Our target is a glyoxalase-like domain protein from Microbacterium. The site we care about centers on a loop and its neighboring strands, with a helix along one edge, and the binder is an antibody Fv.

Here is the target: MASLVTALDHLQLSVARLDEAVAWYTDVLGFRLLTNYGAYAMLRLEPGLDVMLWEAVDHTPVQVAVDGETKPIFFLKTESFDQLAARLEQEQVRVAGIEDLGFARFLKFYDPSDNFLGAIEFAQDPSAA

And here is the starting design: VH: EVQLQQSGAELVKAGASVKLSCPASGLTYTDHVSHWVKQRPEQGLEWIGRILMSTGSTKFDPKFQGKATITADTSSNTAYLQLSSLTSEDTAVYYCARLLFRDVEYWGQGTTLTVSS VL: DIQMTQSSSSFSVSLGDRVTITCKATEDIKENLAWYQQKPGSAPRLLISGASTLQTGVPSRFSGSGSGKDYTLSITSLQTEDVATYYCQQKLKSPWTFGGGTKLEIK

Folding the sequences together gives this model.
């Protein structure tokens, strides 16, 4: 049976300054600008993630609240954790934390509008060996 | 069917103001951006500014700061361009465009403005 | 502000010609370039977005290419309906400037 929904078409975030956010997402995280509409822009991270950024004067940063703890709104996969962490430091990105849980490493950080994001790198699976 | 039927041609004296309208029919969705574009015969196309229809947020080319005001009426899905202190340099065709999602966009037919001395 | 220059204001062309229209930006626009076609008495029509993405309903004889500051619109096998003025526009950042236009005329 086919599902009634077939894919995640895109995510949406608000940002305080669109041109600055577009530059940051493209230059730092490697998204590609698909279309800038003037008050919002669509970006793509290959493969298969589209993110719409909305410029908002009253922007409120997003995060997940769980029992008094805050968590990133979503996680981006990386195969280059150390290089990403170094790039974030180079760009003076605010980093909330780095955690190594053995099965994966987690990097938690904020975009220029204080949206809370994460990146994850899975360890090579020893059981596959 | 989405249509942008811009207001009719205007003949206005220098020094006055004019307000051009761009109502959209066949479209009730307001989370999209209206752009205004000026075209003088010898100057080509010039981007004036844009408005997010749902919130009224605007941005302008600095050349049009103080000259142009863009507003929106969400209940009628109409964008407006007001031009003040008209001079002969304002004689042009003015287009509105609605940029919706991905590459979906609609253009109005243009409004001819003639500024007389 | 980013300025867009189309070096040729007009071309005299023959049916069936291959036509190439260029557009230069004053800074890297990262392929955020649109091409518009405008026929006399009509509003502009979007042909190509993102430097190379052909819009639905636009004939395949149109193509766009380029990167950085230099962009090209190509028309292979020119048809009578292609007689128009062609504008580039950068959409990287405000203000979203247009090129001066290139008019095609049948010889």
């Amino acid at each position: 049976m086919a599902s009634l929904v077939t894919a995640l078409d895109h995510l949406q975030l608000s940002v305080a300054r669109l041109d600055e956010a577009v530059a940051w997402y493209t230059d730092v995280l490697g998204f590609r600008l698909l279309t800038n509409y003037g008050a919002y822009a669509m970006l793509r991270l290959e493969p298969g993630l589209d993110v719409m950024l909305w410029e908002a004067v009253d922007h409120t940063p997003v995060q997940v609240a769980v029992d008094g703890e805050t968590k990133p709104i979503f996680f981006l996969k990386t195969e280059s954790f150390d290089q990403l962490a170094a790039r974030l430091e180079q760009e003076q990105v605010r980093v909330a934390g780095i955690e190594d849980l053995g099965f994966a490493r987690f990097l938690k950080f904020y975009d220029p509008s204080d949206n809370f994001l994460g990146a994850i790198e899975f360890a090579q699976d020893p059981s596959a060996a | 069917e989405v249509q942008l039927q811009q207001s009719g041609a205007e003949l206005v004296k220098a020094g006055a103001s004019v307000k051009l309208s761009c109502p959209a029919s066949g479209l009730t969705y307001t989370d999209h951006v209206s752009h205004w574009v000026k075209q003088r015969p010898e100057q080509g196309l010039e981007w004036i500014g844009r408005i997010l229809m749902s919130t009224g947020s605007t941005k302008f080319d600095p050349k049009f700061q103080g000259k142009a005001t863009i507003t929106a009426d969400t209940s009628s899905n109409t964008a407006y361009l007001q031009l003040s202190s008209l001079t002969s340099e304002d004689t042009a065709v003015y287009y509105c465009a609605r940029l919706l999602f991905r590459d979906v966009e609609y253009w109005g037919q243009g409004t001819t403005l003639t500024v007389s001395s | 502000d980013i300025q867009m220059t189309q070096s040729s204001s007009s071309f005299s062309v023959s049916l069936g010609d291959r036509v190439t229209i260029t557009c230069k930006a004053t800074e890297d626009i990262k392929e955020n370039l649109a091409w518009y076609q405008q026929k006399p008495g009509s509003a502009p029509r979007l042909l190509i977005s993102g430097a190379s993405t052909l819009q639905t309903g636009v004939p395949s004889r149109f193509s766009g290419s380029g990167s950085g500051k230099d962009y090209t619109l190509s028309i292979t096998s020119l048809q009578t309906e292609d007689v128009a003025t062609y504008y580039c526009q950068q959409k990287l950042k405000s203000p979203w400037t247009f090129g001066g236009g290139t008019k095609l005329e049948i010889k």

Every structure and every change in binding you will meet is a computational prediction, and none has been measured. Binder residues carry H: or L: for the heavy or light chain, and target residues have no prefix. Numbering runs sequentially along each chain rather than by an antibody scheme.

At the outset, the target's loop of Y37, G38 and A39 is surrounded by H:V33, H:H35, H:R50, H:L99 and L:W96. Farther out, H:L52 rests against A39 and W54, and L:K30 pairs with D27 on the helix. Each trial mutates the best design so far, which I'll call the reference, and is judged against it.

Trial 1 is H:L99→I, in CDR-H3, and it is computed to be neutral. Leucine lies against Y37, and so does its isomer. The backbone hydrogen bonds from H:L99 and H:L100 to Y40 disappear, while H:D31 gains one to Y40 and L:K91 gains one to N36. Those shifts may simply cancel, and we keep the starting design.

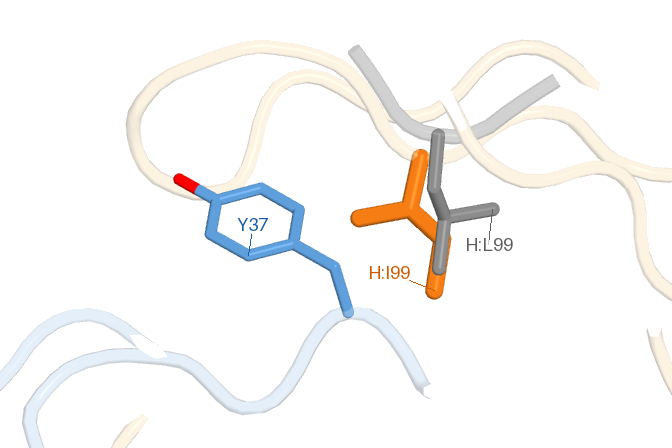
H:L99→I beside Y37, with the old side chain in gray, the new one in orange and the target in blue. Here and below, any dashes link polar atoms that lie close in one sampled model; the description keeps to bonds found in a majority of the models.

Trial 2, H:L52→F/H:L100→H/L:N32→I, is computed to be unfavorable. In the reference, H:L52 touches A39 and W54, the H:L100 backbone bonds to Y40, and L:N32 leans on L33. The mutant cannot be placed reliably on the target, so we have no new contacts to read and cannot single out a culprit.

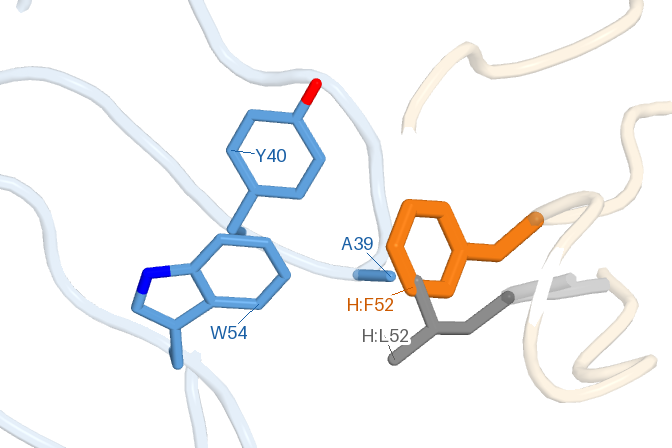
H:L52→F with A39, Y40 and W54.

In trial 3 we have H:L52→F/H:L100→Q/H:F101→L, which is computed to be strongly unfavorable. It removes the aromatic ring that H:F101 sets against H10, M42 and M52, and again the modelled complex is uncertain. This trial and the previous one share phenylalanine at H:52, so crowding near A39 and W54 is a possibility, though neither isolates it.

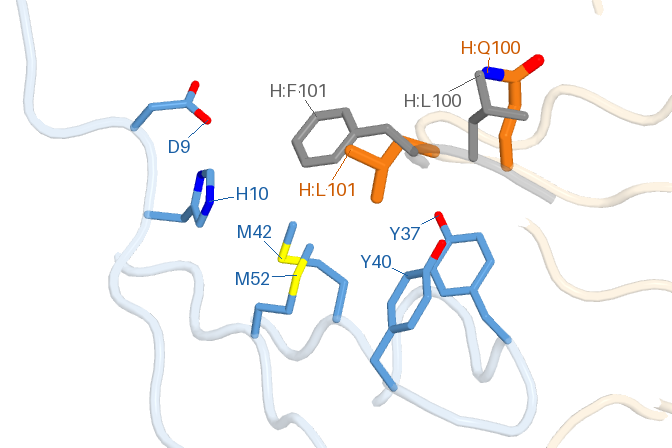
H:L100→Q/H:F101→L among H10, Y37, Y40, M42 and M52.

Trial 4 makes a single mutation in CDR-H1, H:V33→P, and it is computed to be highly unfavorable. Valine nestles against Y37, A39 and Y40, whereas the proline variant finds no dependable binding geometry. The two residues are similar in size, but proline restricts the backbone and lacks an amide hydrogen, which could distort this central patch.

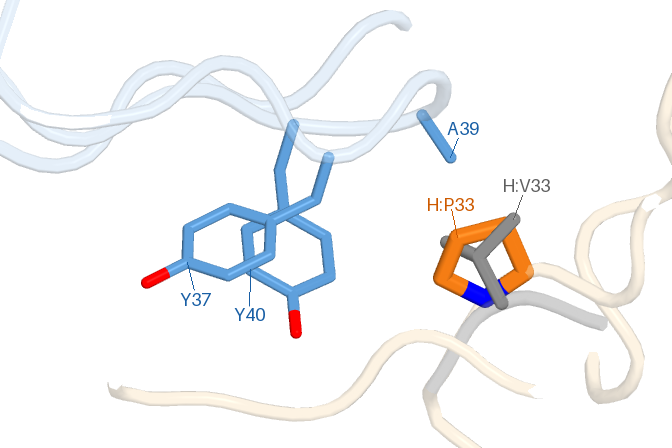
H:V33→P facing Y37, A39 and Y40.

Now trial 5: H:S57→N/L:N32→D/L:K93→R is computed to be favorable. The aspartate in CDR-L1 keeps the contact with L33, adds contact with T35, and hydrogen bonds to T35 and the N36 backbone. A carboxylate is a good acceptor for hydroxyl and amide groups like these. In CDR-L3, arginine settles against the acidic D19, which lysine only grazed. H:N57 just reaches V57, and L:K30 picks up a hydrogen bond to T26. We cannot divide the credit, and all three mutations enter the new reference.

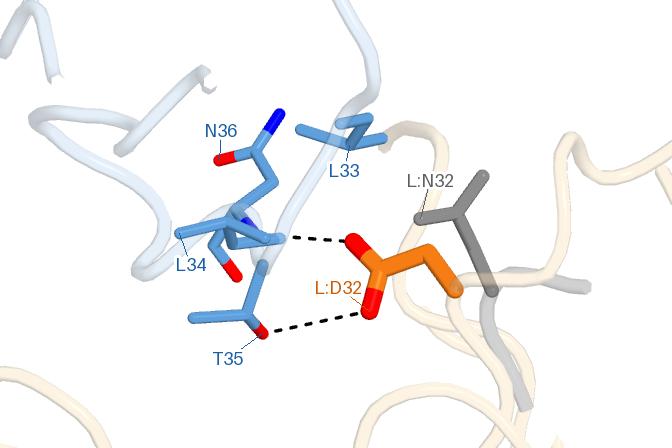
L:N32→D alongside L33, L34, T35 and N36.

Trial 6, H:L100→G, is also computed to be favorable. The leucine's backbone bond to Y40 goes, and glycine only brushes Y37 and Y40. Around it, Y40 trades its bond with H:L99 for bonds with the backbones of H:D31 and H:F101, H:D31 meets W54, and H:R102 loses its salt bridge to D50. My inference is that the leucine side chain contributes little, and that removing it lets the neighbors settle differently. We carry the glycine forward.

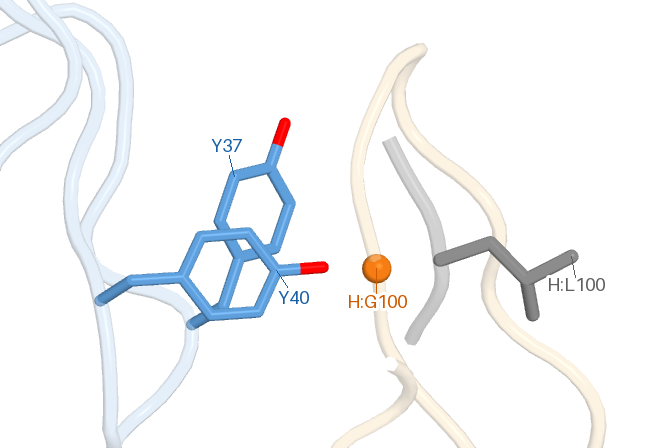
H:L100→G near Y37 and Y40.

At the same position, trial 7 tries H:G100→E, and the effect is computed to be neutral. Glutamate skims Y37 and Y40 just as glycine does, although backbone bonds from H:D31 to Y40 and from L:S94 to D19 drop out. Since a long, charged side chain is tolerated, the previous gain probably does not depend on glycine's small size or flexibility. The reference keeps glycine.

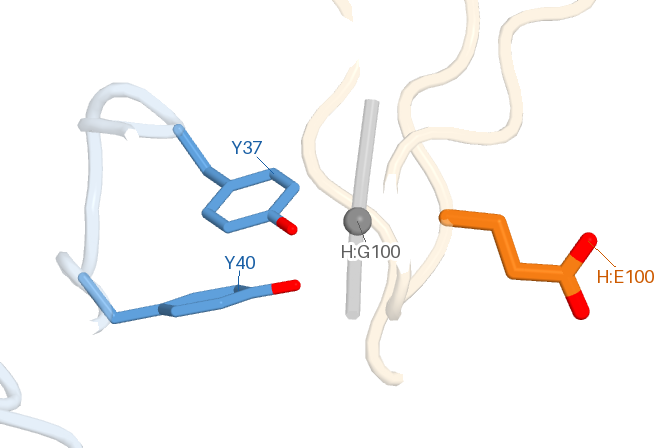
H:G100→E near Y37 and Y40.

Trial 8 combines H:V33→L/L:L92→M/L:R93→Y and is computed to be very unfavorable. These positions supply the fit against Y37, A39 and Y40, a backbone bond to N36, and the contact with D19, respectively. No trustworthy structure shows what replaces them. Leucine may be too bulky for the valine's space, but either light-chain mutation could matter too.

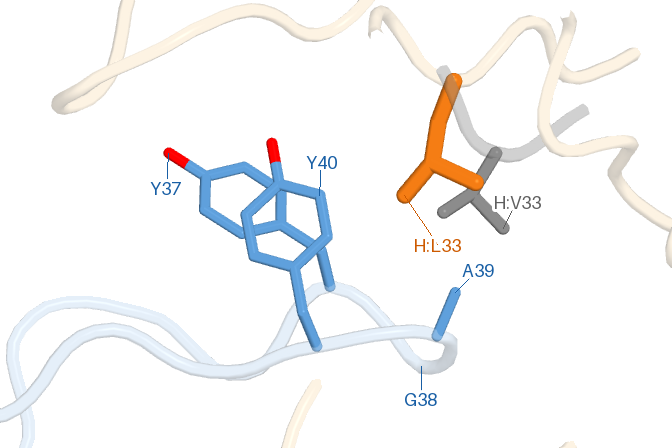
H:V33→L with Y37, G38, A39 and Y40.

For trial 9, the mutations are H:F101→P/H:R102→P/L:D32→N, and together they are computed to be favorable. Phenylalanine's contacts with H10, M42 and M52 go, as does its backbone bond to Y40, and H:P101 lies against Y37 and Y40 instead. H:R102 was by now only grazing Y37, and its replacement makes no lasting contact. H:D103 gives up a backbone bond to Y37 but gains a hydrogen bond to T35, and the L:K91 backbone bonds to N36. Meanwhile L:32, back to asparagine, retains only its contact with L33.

Proline rings sit well against aromatic faces, and adjacent prolines may stiffen CDR-H3 in a useful shape. That is an interpretation, since no mutation here is tested alone. The whole set becomes the reference.

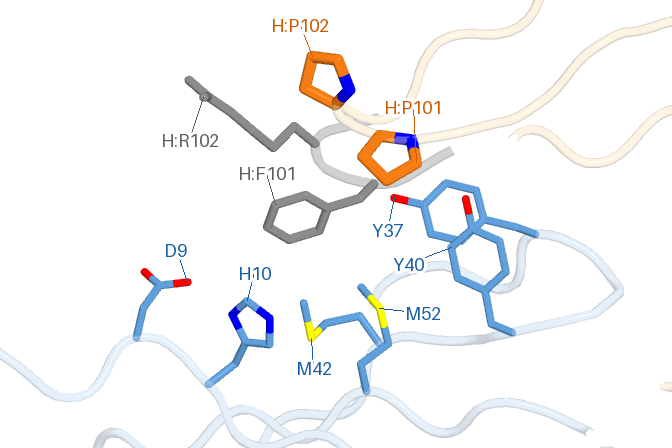
H:F101→P/H:R102→P among H10, Y37, Y40, M42 and M52.

Trial 10, the reversion L:R93→K, is computed to make essentially no difference. Lysine holds the contact with D19, though the neighboring L:S94 loses a hydrogen bond to that residue. Either long, positive side chain seems to suit this acidic spot, and arginine stays in the reference.

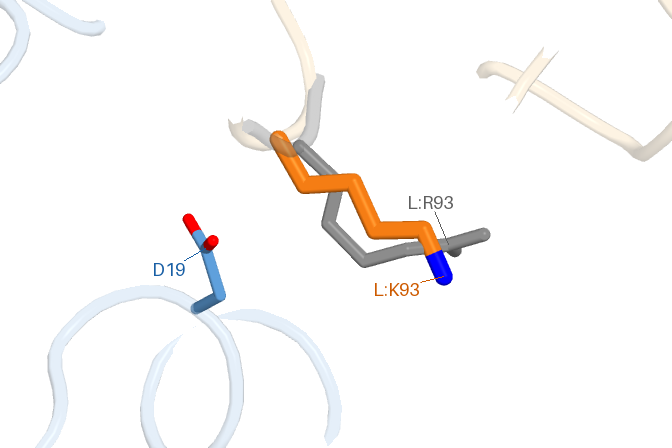
L:R93→K next to D19.

With H:H32→N/H:N57→S/L:K91→R, trial 11 is computed to be unfavorable. Little changes at the mutated positions: H:32 still skims Y40, H:57 loses only faint contacts, and L:91 keeps its backbone bond to N36. Elsewhere, H:D103 loses its close fit against T35 and its hydrogen bond to Y37, while the H:P102 backbone gains a bond to Y37. The cost may be indirect, through a shift in CDR-H3, but the contacts do not identify the mutation responsible.

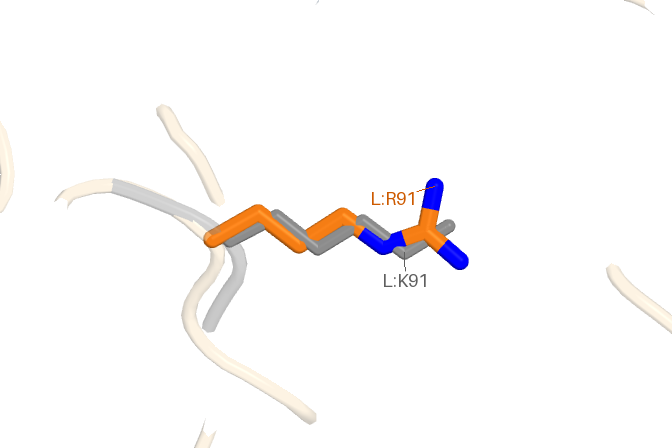
L:K91→R, with no target residue near enough to be drawn.

Trial 12 changes only H:H35→Q, and this is computed to be strongly unfavorable. Histidine hydrogen bonds to the backbone of Y37, whereas glutamine makes no stable contact with the target. The bonds from L:K91 to N36 and from L:S94 to D19 are lost as well. Glutamine can form hydrogen bonds too, so I infer that geometry matters, with the rigid ring holding its nitrogen where the target backbone needs it.

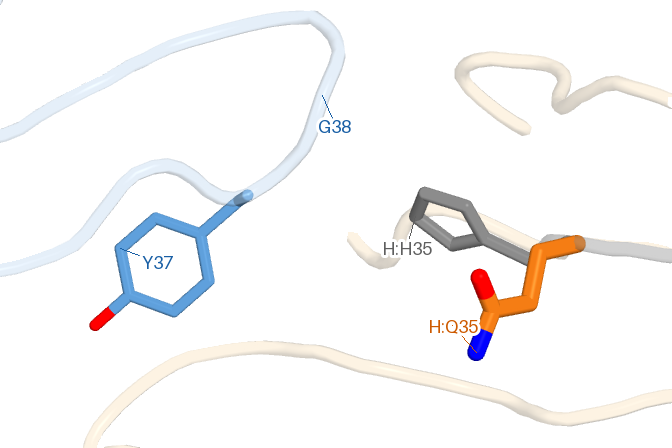
H:H35→Q beside Y37 and G38.

In CDR-L3, trial 13 makes L:W96→E, which is computed to be unfavorable. Tryptophan covers N36, Y37 and G38, while glutamate scarcely reaches G38. H:D103 loosens its hold on T35 and Y37, and L:K91 loses its bond to N36, although H:P102 gains a backbone bond to Y37. A flexible, charged side chain is probably a poor substitute for a broad ring lying against this loop.

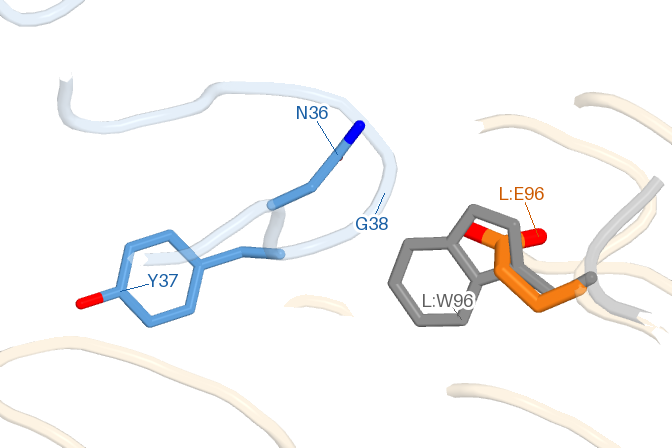
L:W96→E with N36, Y37 and G38.

Trial 14 brings H:Y29→I/H:R50→Y/L:K30→Y, a combination computed to be unfavorable. Tyrosine at H:50 still touches G38 and A39, but lacks arginine's salt bridge to E55 and its hydrogen bond to the G38 backbone. Tyrosine at L:30 lets go of T26 and D27, and H:29 loses a glancing contact with Y40. H:V33 and H:D103 also lose contacts. Removing the positive partners of E55 and D27 is a plausible cause, though we cannot separate their effects.

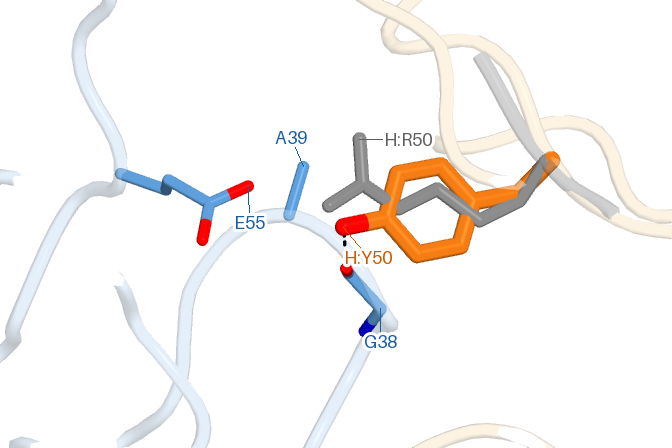
H:R50→Y with G38, A39 and E55.

Trial 15, H:L52→I/H:D103→S/L:R93→K, is computed to be highly unfavorable. Leucine spans A39, Y40 and W54, but isoleucine keeps only A39. Serine sits at the fringe of T35 and Y37 without aspartate's hydrogen bonds. Lysine still meets D19, and L:S94 again loses a bond there. Because that lysine mutation is neutral alone, suspicion falls on one or both heavy-chain mutations.

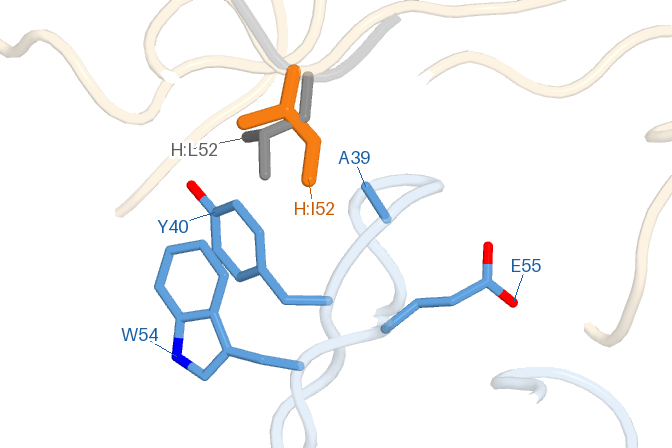
H:L52→I with A39, Y40, W54 and E55.

In trial 16, H:L52→V/L:K91→T/L:R93→H is computed to be strongly unfavorable. Valine hardly reaches A39 and leaves Y40 and W54 altogether. Threonine at L:91 loses the backbone bond to N36, while histidine keeps the contact with D19. L:W96 also slips off Y37, and H:D103 fits less closely against T35. Valine and isoleucine both branch next to the backbone and may lack leucine's reach, but neither is tested alone.

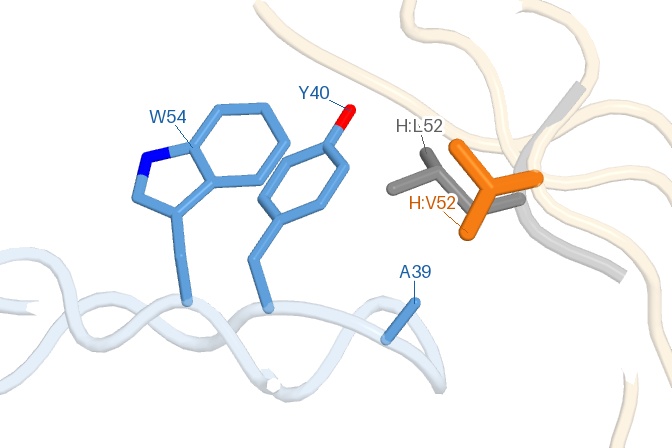
H:L52→V with A39, Y40 and W54.

So the best design overall is the one from trial 9. Relative to the start it carries H:S57→N/H:L100→G/H:F101→P/H:R102→P/L:K93→R. It is computed to be far more favorable than the starting design, and its interface is predicted with confidence.

Here is its sequence: VH: EVQLQQSGAELVKAGASVKLSCPASGLTYTDHVSHWVKQRPEQGLEWIGRILMSTGNTKFDPKFQGKATITADTSSNTAYLQLSSLTSEDTAVYYCARLGPPDVEYWGQGTTLTVSS VL: DIQMTQSSSSFSVSLGDRVTITCKATEDIKENLAWYQQKPGSAPRLLISGASTLQTGVPSRFSGSGSGKDYTLSITSLQTEDVATYYCQQKLRSPWTFGGGTKLEIK

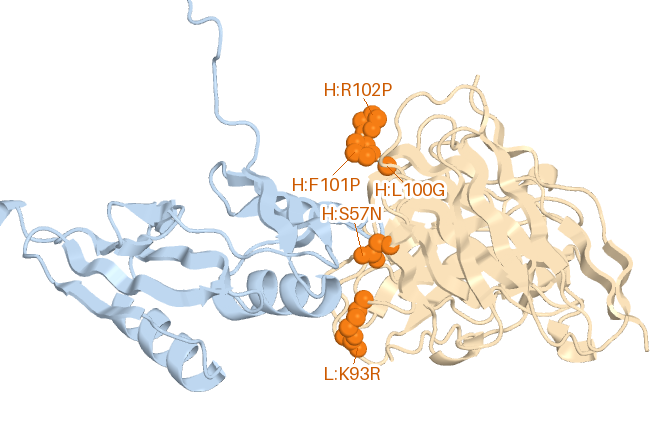
The whole final complex, with the target in pale blue, the binder in pale orange and the side chains that differ from the start as orange spheres.

What, then, does this target want? The predictions favor a close grip on the stretch from N36 to Y40. Single mutations give the clearest evidence, supporting a compact valine at H:33, a histidine at H:35 that bonds to the Y37 backbone, and a broad tryptophan at L:96. Combined mutations suggest, less firmly, leucine at H:52 to reach W54, aspartate at H:103 for T35 and Y37, lysine at L:91, and positive charges at H:50 and L:30 opposite E55 and D27.

In CDR-H3, the predictions favor glycine over leucine at H:100, with glutamate doing about as well, and the best design has prolines at H:101 and H:102. There is room for leucine or isoleucine at H:99, and for arginine or lysine at L:93. They argue against proline at H:33, glutamine at H:35 and glutamate at L:96, and, more tentatively, against reshaping H:52 or giving up the salt bridges on either side of the central loop.